# An antibody Fv against a Cro/Cl family regulator

The target was a Cro/Cl family transcriptional regulator from Comamonadaceae.

Target sequence: MNALDIAIKNAGGVGKLAAAIGVGQPVVSNWRARGTTPDAVHCVAIERATSGVVTRQALRPEDWHLIWPELLAGAGAEAVTQEPAHG

Starting Fv, each chain numbered sequentially: VH: EVQLVESGGGVVQPGGSLRLSCAASGFNLNDSSMSWIRQAPGKGLEWVSGITWGINLTYYRDSVKGRFTISRDNSRKTLYLQMNSLRAEDTAVYYCARRDARSGYYVGLDYWGQGTTVTVSS VL: DIVMTQTPLSLPVTPGEPASISCRSNQDVSLNNEVSFLEWYLQKPGQSPRLLIYKASNRASGVPDRFSGSGAGTDFTLRISRVEAEDVGVYYCMQSLLHPPTFGQGTKVDIK

This is the structural model for those sequences.
Amino acid sequence: MNALDIAIKNAGGVGKLAAAIGVGQPVVSNWRARGTTPDAVHCVAIERATSGVVTRQALRPEDWHLIWPELLAGAGAEAVTQEPAHG
Amino acid sequence: EVQLVESGGGVVQPGGSLRLSCAASGFNLNDSSMSWIRQAPGKGLEWVSGITWGINLTYYRDSVKGRFTISRDNSRKTLYLQMNSLRAEDTAVYYCARRDARSGYYVGLDYWGQGTTVTVSS
Amino acid sequence: DIVMTQTPLSLPVTPGEPASISCRSNQDVSLNNEVSFLEWYLQKPGQSPRLLIYKASNRASGVPDRFSGSGAGTDFTLRISRVEAEDVGVYYCMQSLLHPPTFGQGTKVDIK
Repeated sequence: MNALDIAIKNAGGVGKLAAAIGVGQPVVSNWRARGTTPDAVHCVAIERATSGVVTRQALRPEDWHLIWPELLAGAGAEAVTQEPAHG
Repeated sequence: EVQLVESGGGVVQPGGSLRLSCAASGFNLNDSSMSWIRQAPGKGLEWVSGITWGINLTYYRDSVKGRFTISRDNSRKTLYLQMNSLRAEDTAVYYCARRDARSGYYVGLDYWGQGTTVTVSS
Repeated sequence: DIVMTQTPLSLPVTPGEPASISCRSNQDVSLNNEVSFLEWYLQKPGQSPRLLIYKASNRASGVPDRFSGSGAGTDFTLRISRVEAEDVGVYYCMQSLLHPPTFGQGTKVDIK
């Protein structure tokens, strides 16, 4: 299930997500119907409305790093164990 | 140090009301998603209600909608659960829990309080 | 609501031996078919729950590396590589993708 569909389902429907993020219901319906990416302001609102489950990066996978370059460090902050090159 | 301390539990008759409090310290309450989770005697964990960071968007499990109200007071650093029209099945230990809600950063419920006991007896 | 089913419900263990717990959901708990919103919690006797694993496989801060999570979509496993006496308690999986978040029934881990 894609990020927008999760946000809609989690809110309880298109109308409830629209109300939660402060837009008219047709705005949300059009994003889903056309498969379009919500604009940057509404990606932030959706992230907040889903308690961080649906992130702005997940809503805009192609260009989030151009809009919010400050988040690049956060995505790489997790500890990753890698094998030594040679031992 | 992050700390959560619940209070306000007690014994109440069916149809009665209680207000639970969760005192928060060591973090900015407005920057976290907060949840109430309950555990009936001898039973598993059950999510009850949540509130988002930054704004007061609230969510409830169906069985408590219309009866319970989650809220927070950032100036008092306290999360609340107002419980009305209590039923025997609401008997449980109630925990408050924090989810760190920094942008692009998602973890589970990383801090929990000690719990407060609610008993609804007929 | 998404139903989370844990197996086994009771797991007697011997210290030093490995252990694993299965958790299955009746619906896919992944975002964009990439990230599974599955968490594992441990409730030790007389204590509040503690987060062990988030997003199926990430250890929470301060959790020993003998704990690991794996799986995706609908099938998940918590593994303890070498059980210690302090690991006794009830383990819960939880999906956090869709409201309401839902827990499994719990798996009671106890020393033989």

All structures and binding effects described here were inferred by computation rather than observed in experiments.

## Along CDR-H3

Predicted binding to the target under heavy G104E was impaired. The glycine had lightly touched target E47 and Q57, whereas the glutamate grazed target L71 and G74 in a shifted pose. A larger, acidic residue may have been hard to accommodate near the acidic E47. The starting design remained the parent sequence.

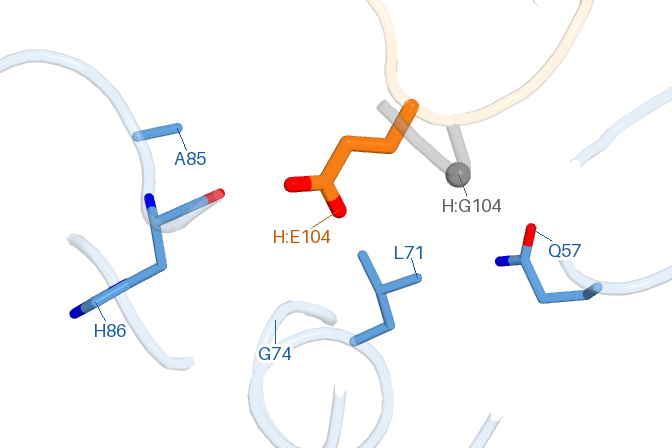
Heavy G104E near target Q57, L71 and G74, with the old side chain gray, the new one orange and target residues blue. These views use one predicted model apiece and draw its polar contacts as dashes; only those that persist from model to model count as bonds in the text.

According to the model, heavy A101Y likely had little effect on binding. The alanine had made no steady contact, while the tyrosine hydrogen-bonded to target E47 and packed against E47 and G52. Heavy I55 lost its packing on target R48, which may have offset the gain. The swap was not kept.

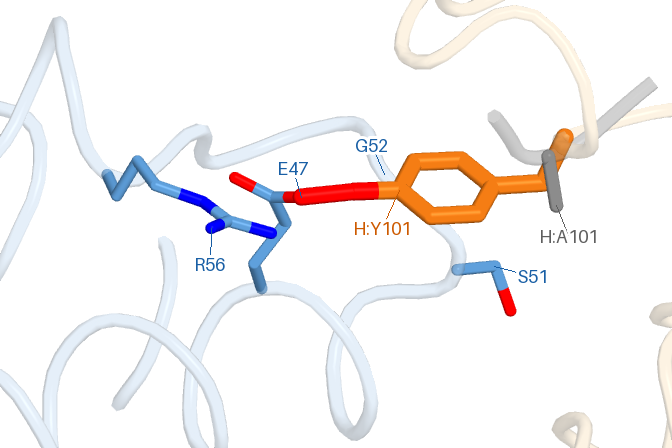
Heavy A101Y with target E47, S51, G52 and R56.

## Around the target's N-terminus

Binding after heavy S33G and light L31T was predicted to be much weaker. Heavy S33, in CDR-H1, had only brushed target S51, while light L31, in CDR-L1, had packed against target A3, I6 and V54. The mutant could not be placed reliably on the target. Threonine's hydroxyl may have suited that nonpolar patch poorly, or glycine may have loosened the heavy loop, but the paired swaps could not be separated.

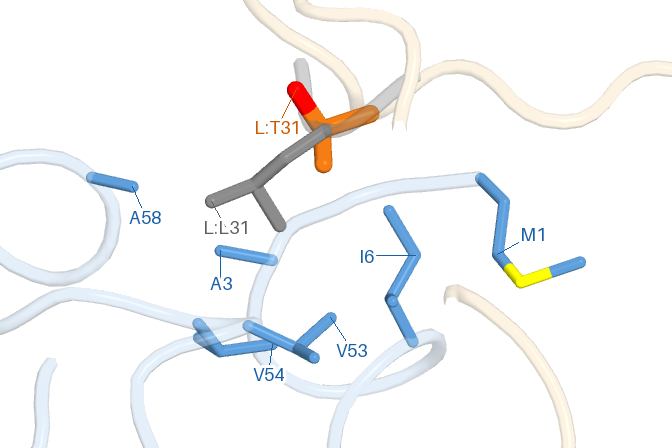
Light L31T with target A3, I6, V53 and V54.

Heavy L57A with light L97K sharply weakened predicted affinity. Heavy L57, in CDR-H2, had rested on target A20 and A49, and light L97, in CDR-L3, on target I6. No trustworthy pose emerged. Shortening one leucine and replacing the other with a charged residue plausibly disrupted both hydrophobic contacts, though either swap might have dominated.

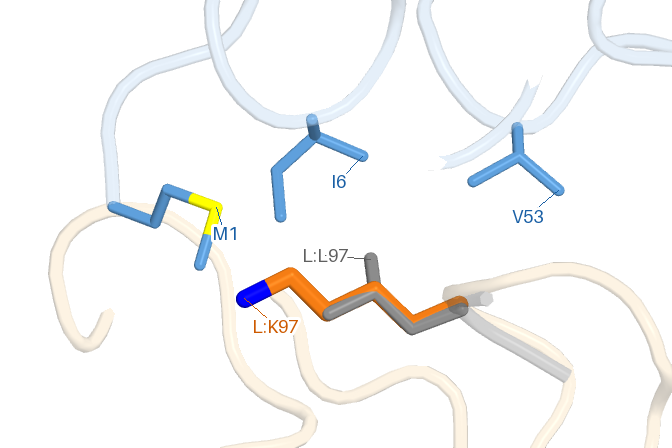
Light L97K laid onto the earlier design's pose, with target M1, I6 and V53.

Modelled binding by the light N32P mutant trailed far behind that of the parent sequence. This CDR-L1 asparagine had formed a backbone-to-backbone hydrogen bond with target M1 and had also bonded to the backbones of target A3 and A58. With proline, the model found no convincing arrangement. Proline lacks both a backbone NH and a side-chain amide, so it probably could not sustain that network.

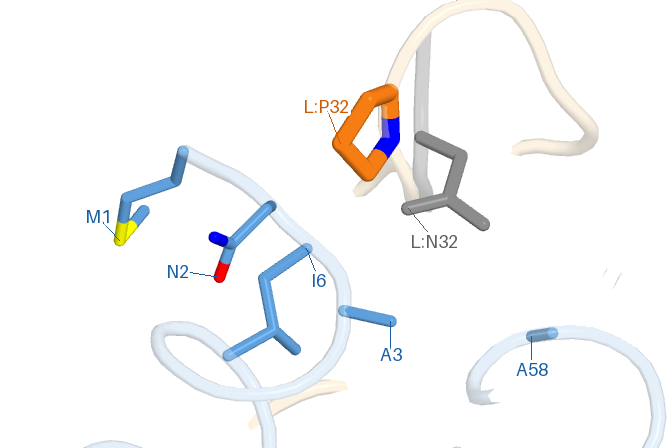
Light N32P with target M1, N2, A3 and A58.

## Heavy-chain contacts around target A49 and V53

Computed binding under heavy Y106R was impaired. The CDR-H3 tyrosine had packed on target V53. Arginine kept that contact, added packing on target G52 and hydrogen-bonded to the backbone of target S51, while the pose shifted. These contacts did not explain the decline, although placing a charge against this uncharged loop may have carried a cost.

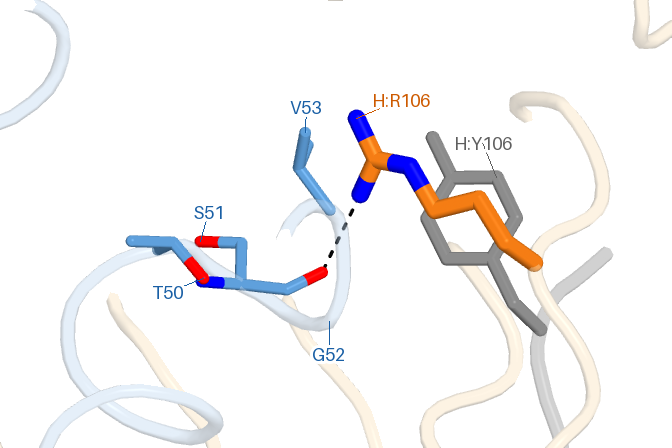
Heavy Y106R with target S51, G52 and V53.

The model suggested that heavy Y106N left binding about the same. The smaller, neutral asparagine packed on target G52 in place of V53, so an aromatic ring appeared dispensable here. The parent sequence kept its tyrosine.

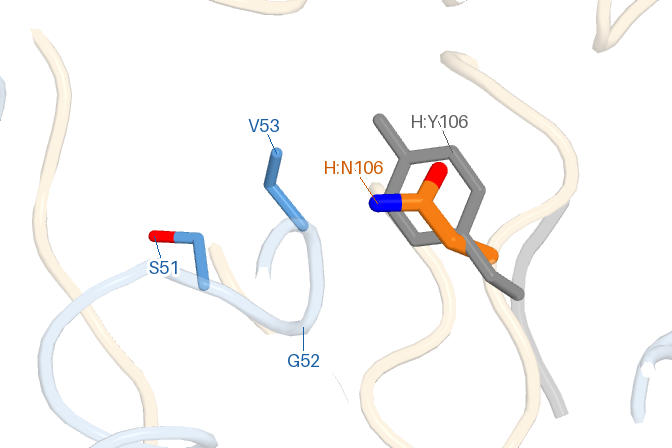
Heavy Y106N with target S51, G52 and V53.

Binding after heavy L57D was expected to be weaker. Leucine had packed against target A20 and A49, but aspartate scarcely reached them, and the pose moved. Alanine methyl groups offer nothing to compensate a carboxylate for lost water, which suggested that this site preferred a sizeable nonpolar side chain.

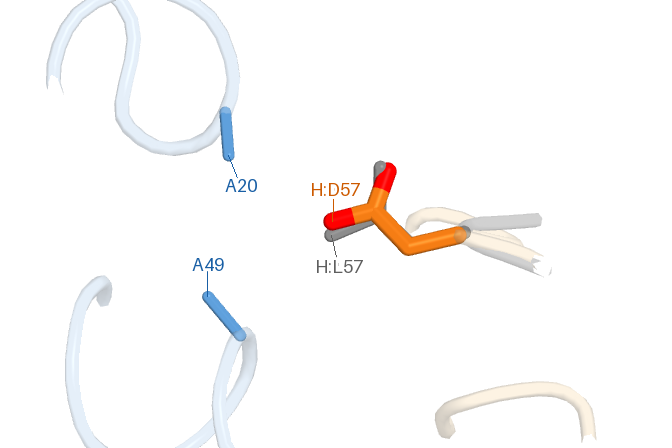
Heavy L57D with target A20 and A49, the old binder laid onto the new pose.

## CDR-H1, CDR-L1 and CDR-H3

Heavy S32Y with light L31V improved predicted affinity. Neither serine nor tyrosine at heavy 32 contacted the target steadily. Valine at light 31 retained leucine's packing on target A3 and I6 but no longer reached V54. As the pose shifted, heavy Y59 gained packing on target A11, while heavy S103 lost its hydrogen bond to target R56 and light L98 lost its packing on I6. Light H99 also rearranged its bonding to target N10.

This mixed exchange did not clearly explain the gain, and neither swap could be credited alone. Valine has nearly the shape of threonine, hinting that the earlier L31T mutant had suffered from polarity or from its partner swap rather than from size. Both new swaps entered the parent sequence.

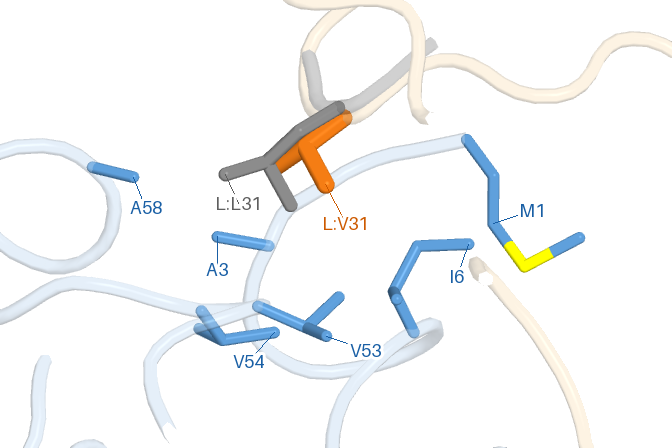
Light L31V with target A3, I6, V53 and V54.

Predicted binding by the mutant carrying heavy A101S and light N33I fell far short of the new parent sequence. Heavy A101 had by then come to pack on target S51, and light N33 lightly touched target M1. The mutant had no dependable pose. Such modest contacts hardly explained so large a loss, though isoleucine could have distorted the loop beside light N32.

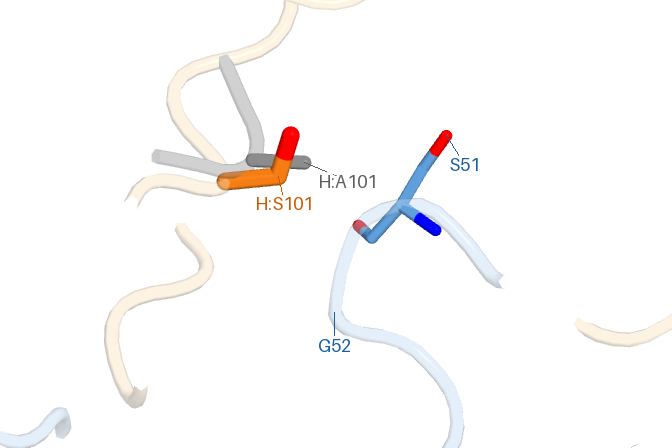
Heavy A101S with target S51 and G52.

Modelled binding under heavy D110S was improved. The aspartate, near the base of CDR-H3, had hydrogen-bonded to target H86, close to the C-terminus, while serine made no steady contact. The pose shifted, and heavy W53 picked up packing on target E47, S51 and G52, contacts also seen in the starting design. Giving up the peripheral bond may have let the tryptophan seat better. The swap joined the parent sequence.

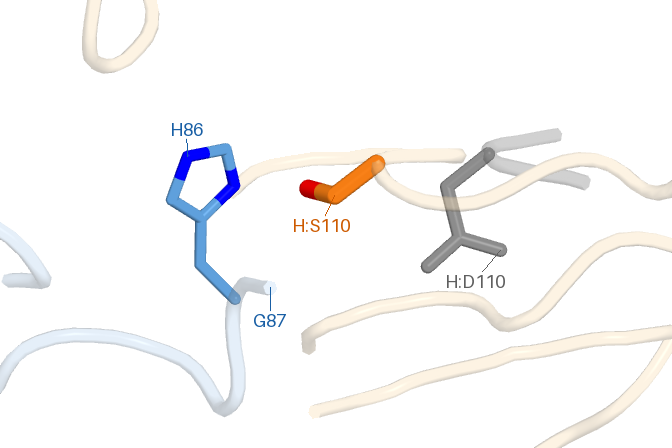
Heavy D110S with target H86 and G87.

## Where CDR-L1 and CDR-H3 met the target

From the model's results, heavy Y106K with light F37R likely diminished binding greatly. Both aromatic residues had packed on target V53. Lysine still packed there and on G52, while arginine traded packing for a hydrogen bond to the V53 backbone. In the shifted pose, light N32 lost packing on target A3 and light L98 on target N10. Crowding positive charges around a valine was probably unfavorable, consistent with heavy Y106R, though neither swap was isolated.

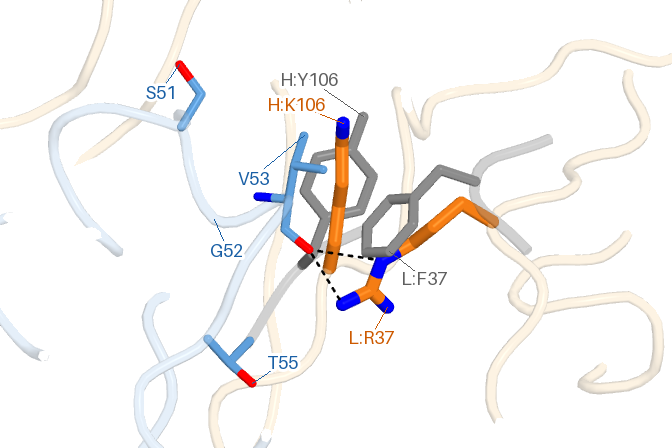
Heavy Y106K and light F37R with target S51, G52, V53 and T55.

Binding after light N32S was computed to be much weaker. The asparagine had bonded to the backbones of target M1, A3 and A58 and packed on A3. With serine, as with proline, no reliable pose was found. Because serine retains a backbone NH, the two results together pointed to the reach and hydrogen bonding of the asparagine side chain.

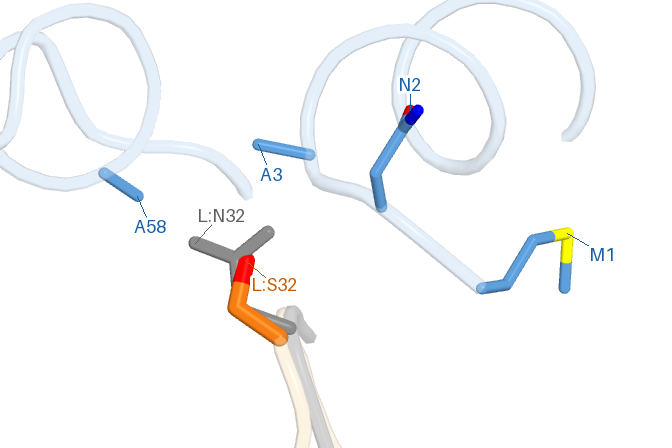
Light N32S with target M1, N2, A3 and A58.

Light F37M raised predicted affinity for the target. Methionine packed on target V53 just as phenylalanine had, so the contacts alone did not reveal why. Its flexible, nonpolar side chain may have fitted the branched valine more closely than a rigid ring. The swap was carried into the parent sequence.

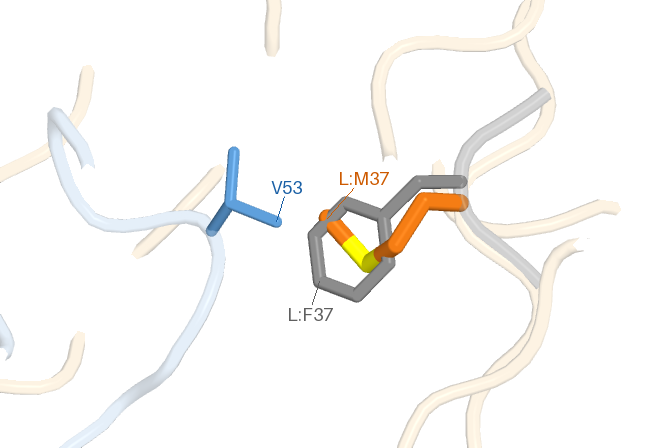
Light F37M with target V53.

## CDR-L3 and CDR-H3

Expected binding by the mutant with heavy D100N and light L97M resembled that of the parent sequence. Heavy D100 had lacked a steady contact, and asparagine only grazed target E83. Methionine at light 97 preserved both leucine's packing on target I6 and its backbone hydrogen bond to target N10, as suited a conservative hydrophobic replacement. Neither swap was kept.

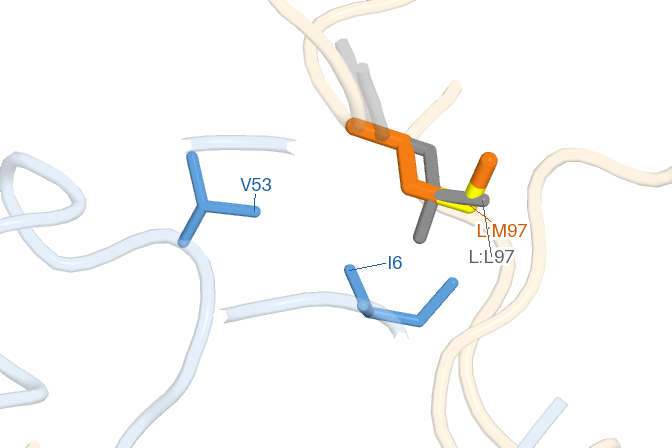
Light L97M with target I6 and V53.

## The assembled interface

The best design combined heavy S32Y and D110S with light L31V and F37M. It was predicted to bind far better than the starting Fv, with a confidently modelled interface.

Final sequence: VH: EVQLVESGGGVVQPGGSLRLSCAASGFNLNDYSMSWIRQAPGKGLEWVSGITWGINLTYYRDSVKGRFTISRDNSRKTLYLQMNSLRAEDTAVYYCARRDARSGYYVGLSYWGQGTTVTVSS VL: DIVMTQTPLSLPVTPGEPASISCRSNQDVSVNNEVSMLEWYLQKPGQSPRLLIYKASNRASGVPDRFSGSGAGTDFTLRISRVEAEDVGVYYCMQSLLHPPTFGQGTKVDIK

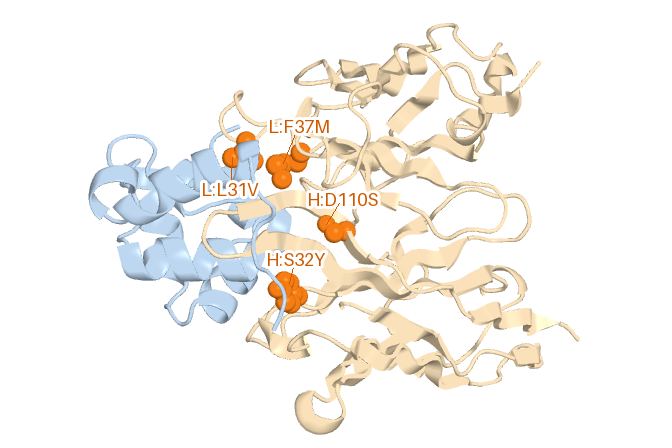
The whole final complex, with the target pale blue, the binder pale orange and side chains that differ from the start as orange spheres.

On the light chain, the predictions favored asparagine at 32, anchored to the backbones of target M1, A3 and A58. Around it they favored nonpolar side chains: valine at 31 against target A3, methionine at 37 against target V53, and leucine or methionine at 97 against target I6. Light L98 and H99, never varied, engaged the target around K9 and N10.

On the heavy chain, they favored leucine at 57 against target A20 and A49, glycine at 104 with its backbone bonded to target E47 and Q57, a neutral residue at 106, and serine over aspartate at 110. Heavy W53, I55 and Y59, also never varied, covered much of the target stretch from E47 to G52.

The predictions disfavored replacing light N32 with proline or serine, putting acidic residues at heavy 57 or 104, and bringing positive charges against target V53. Extra hydrogen bonds did not by themselves improve predicted binding, and the better designs kept the asparagine anchor while leaving the target's nonpolar patches covered by uncharged side chains.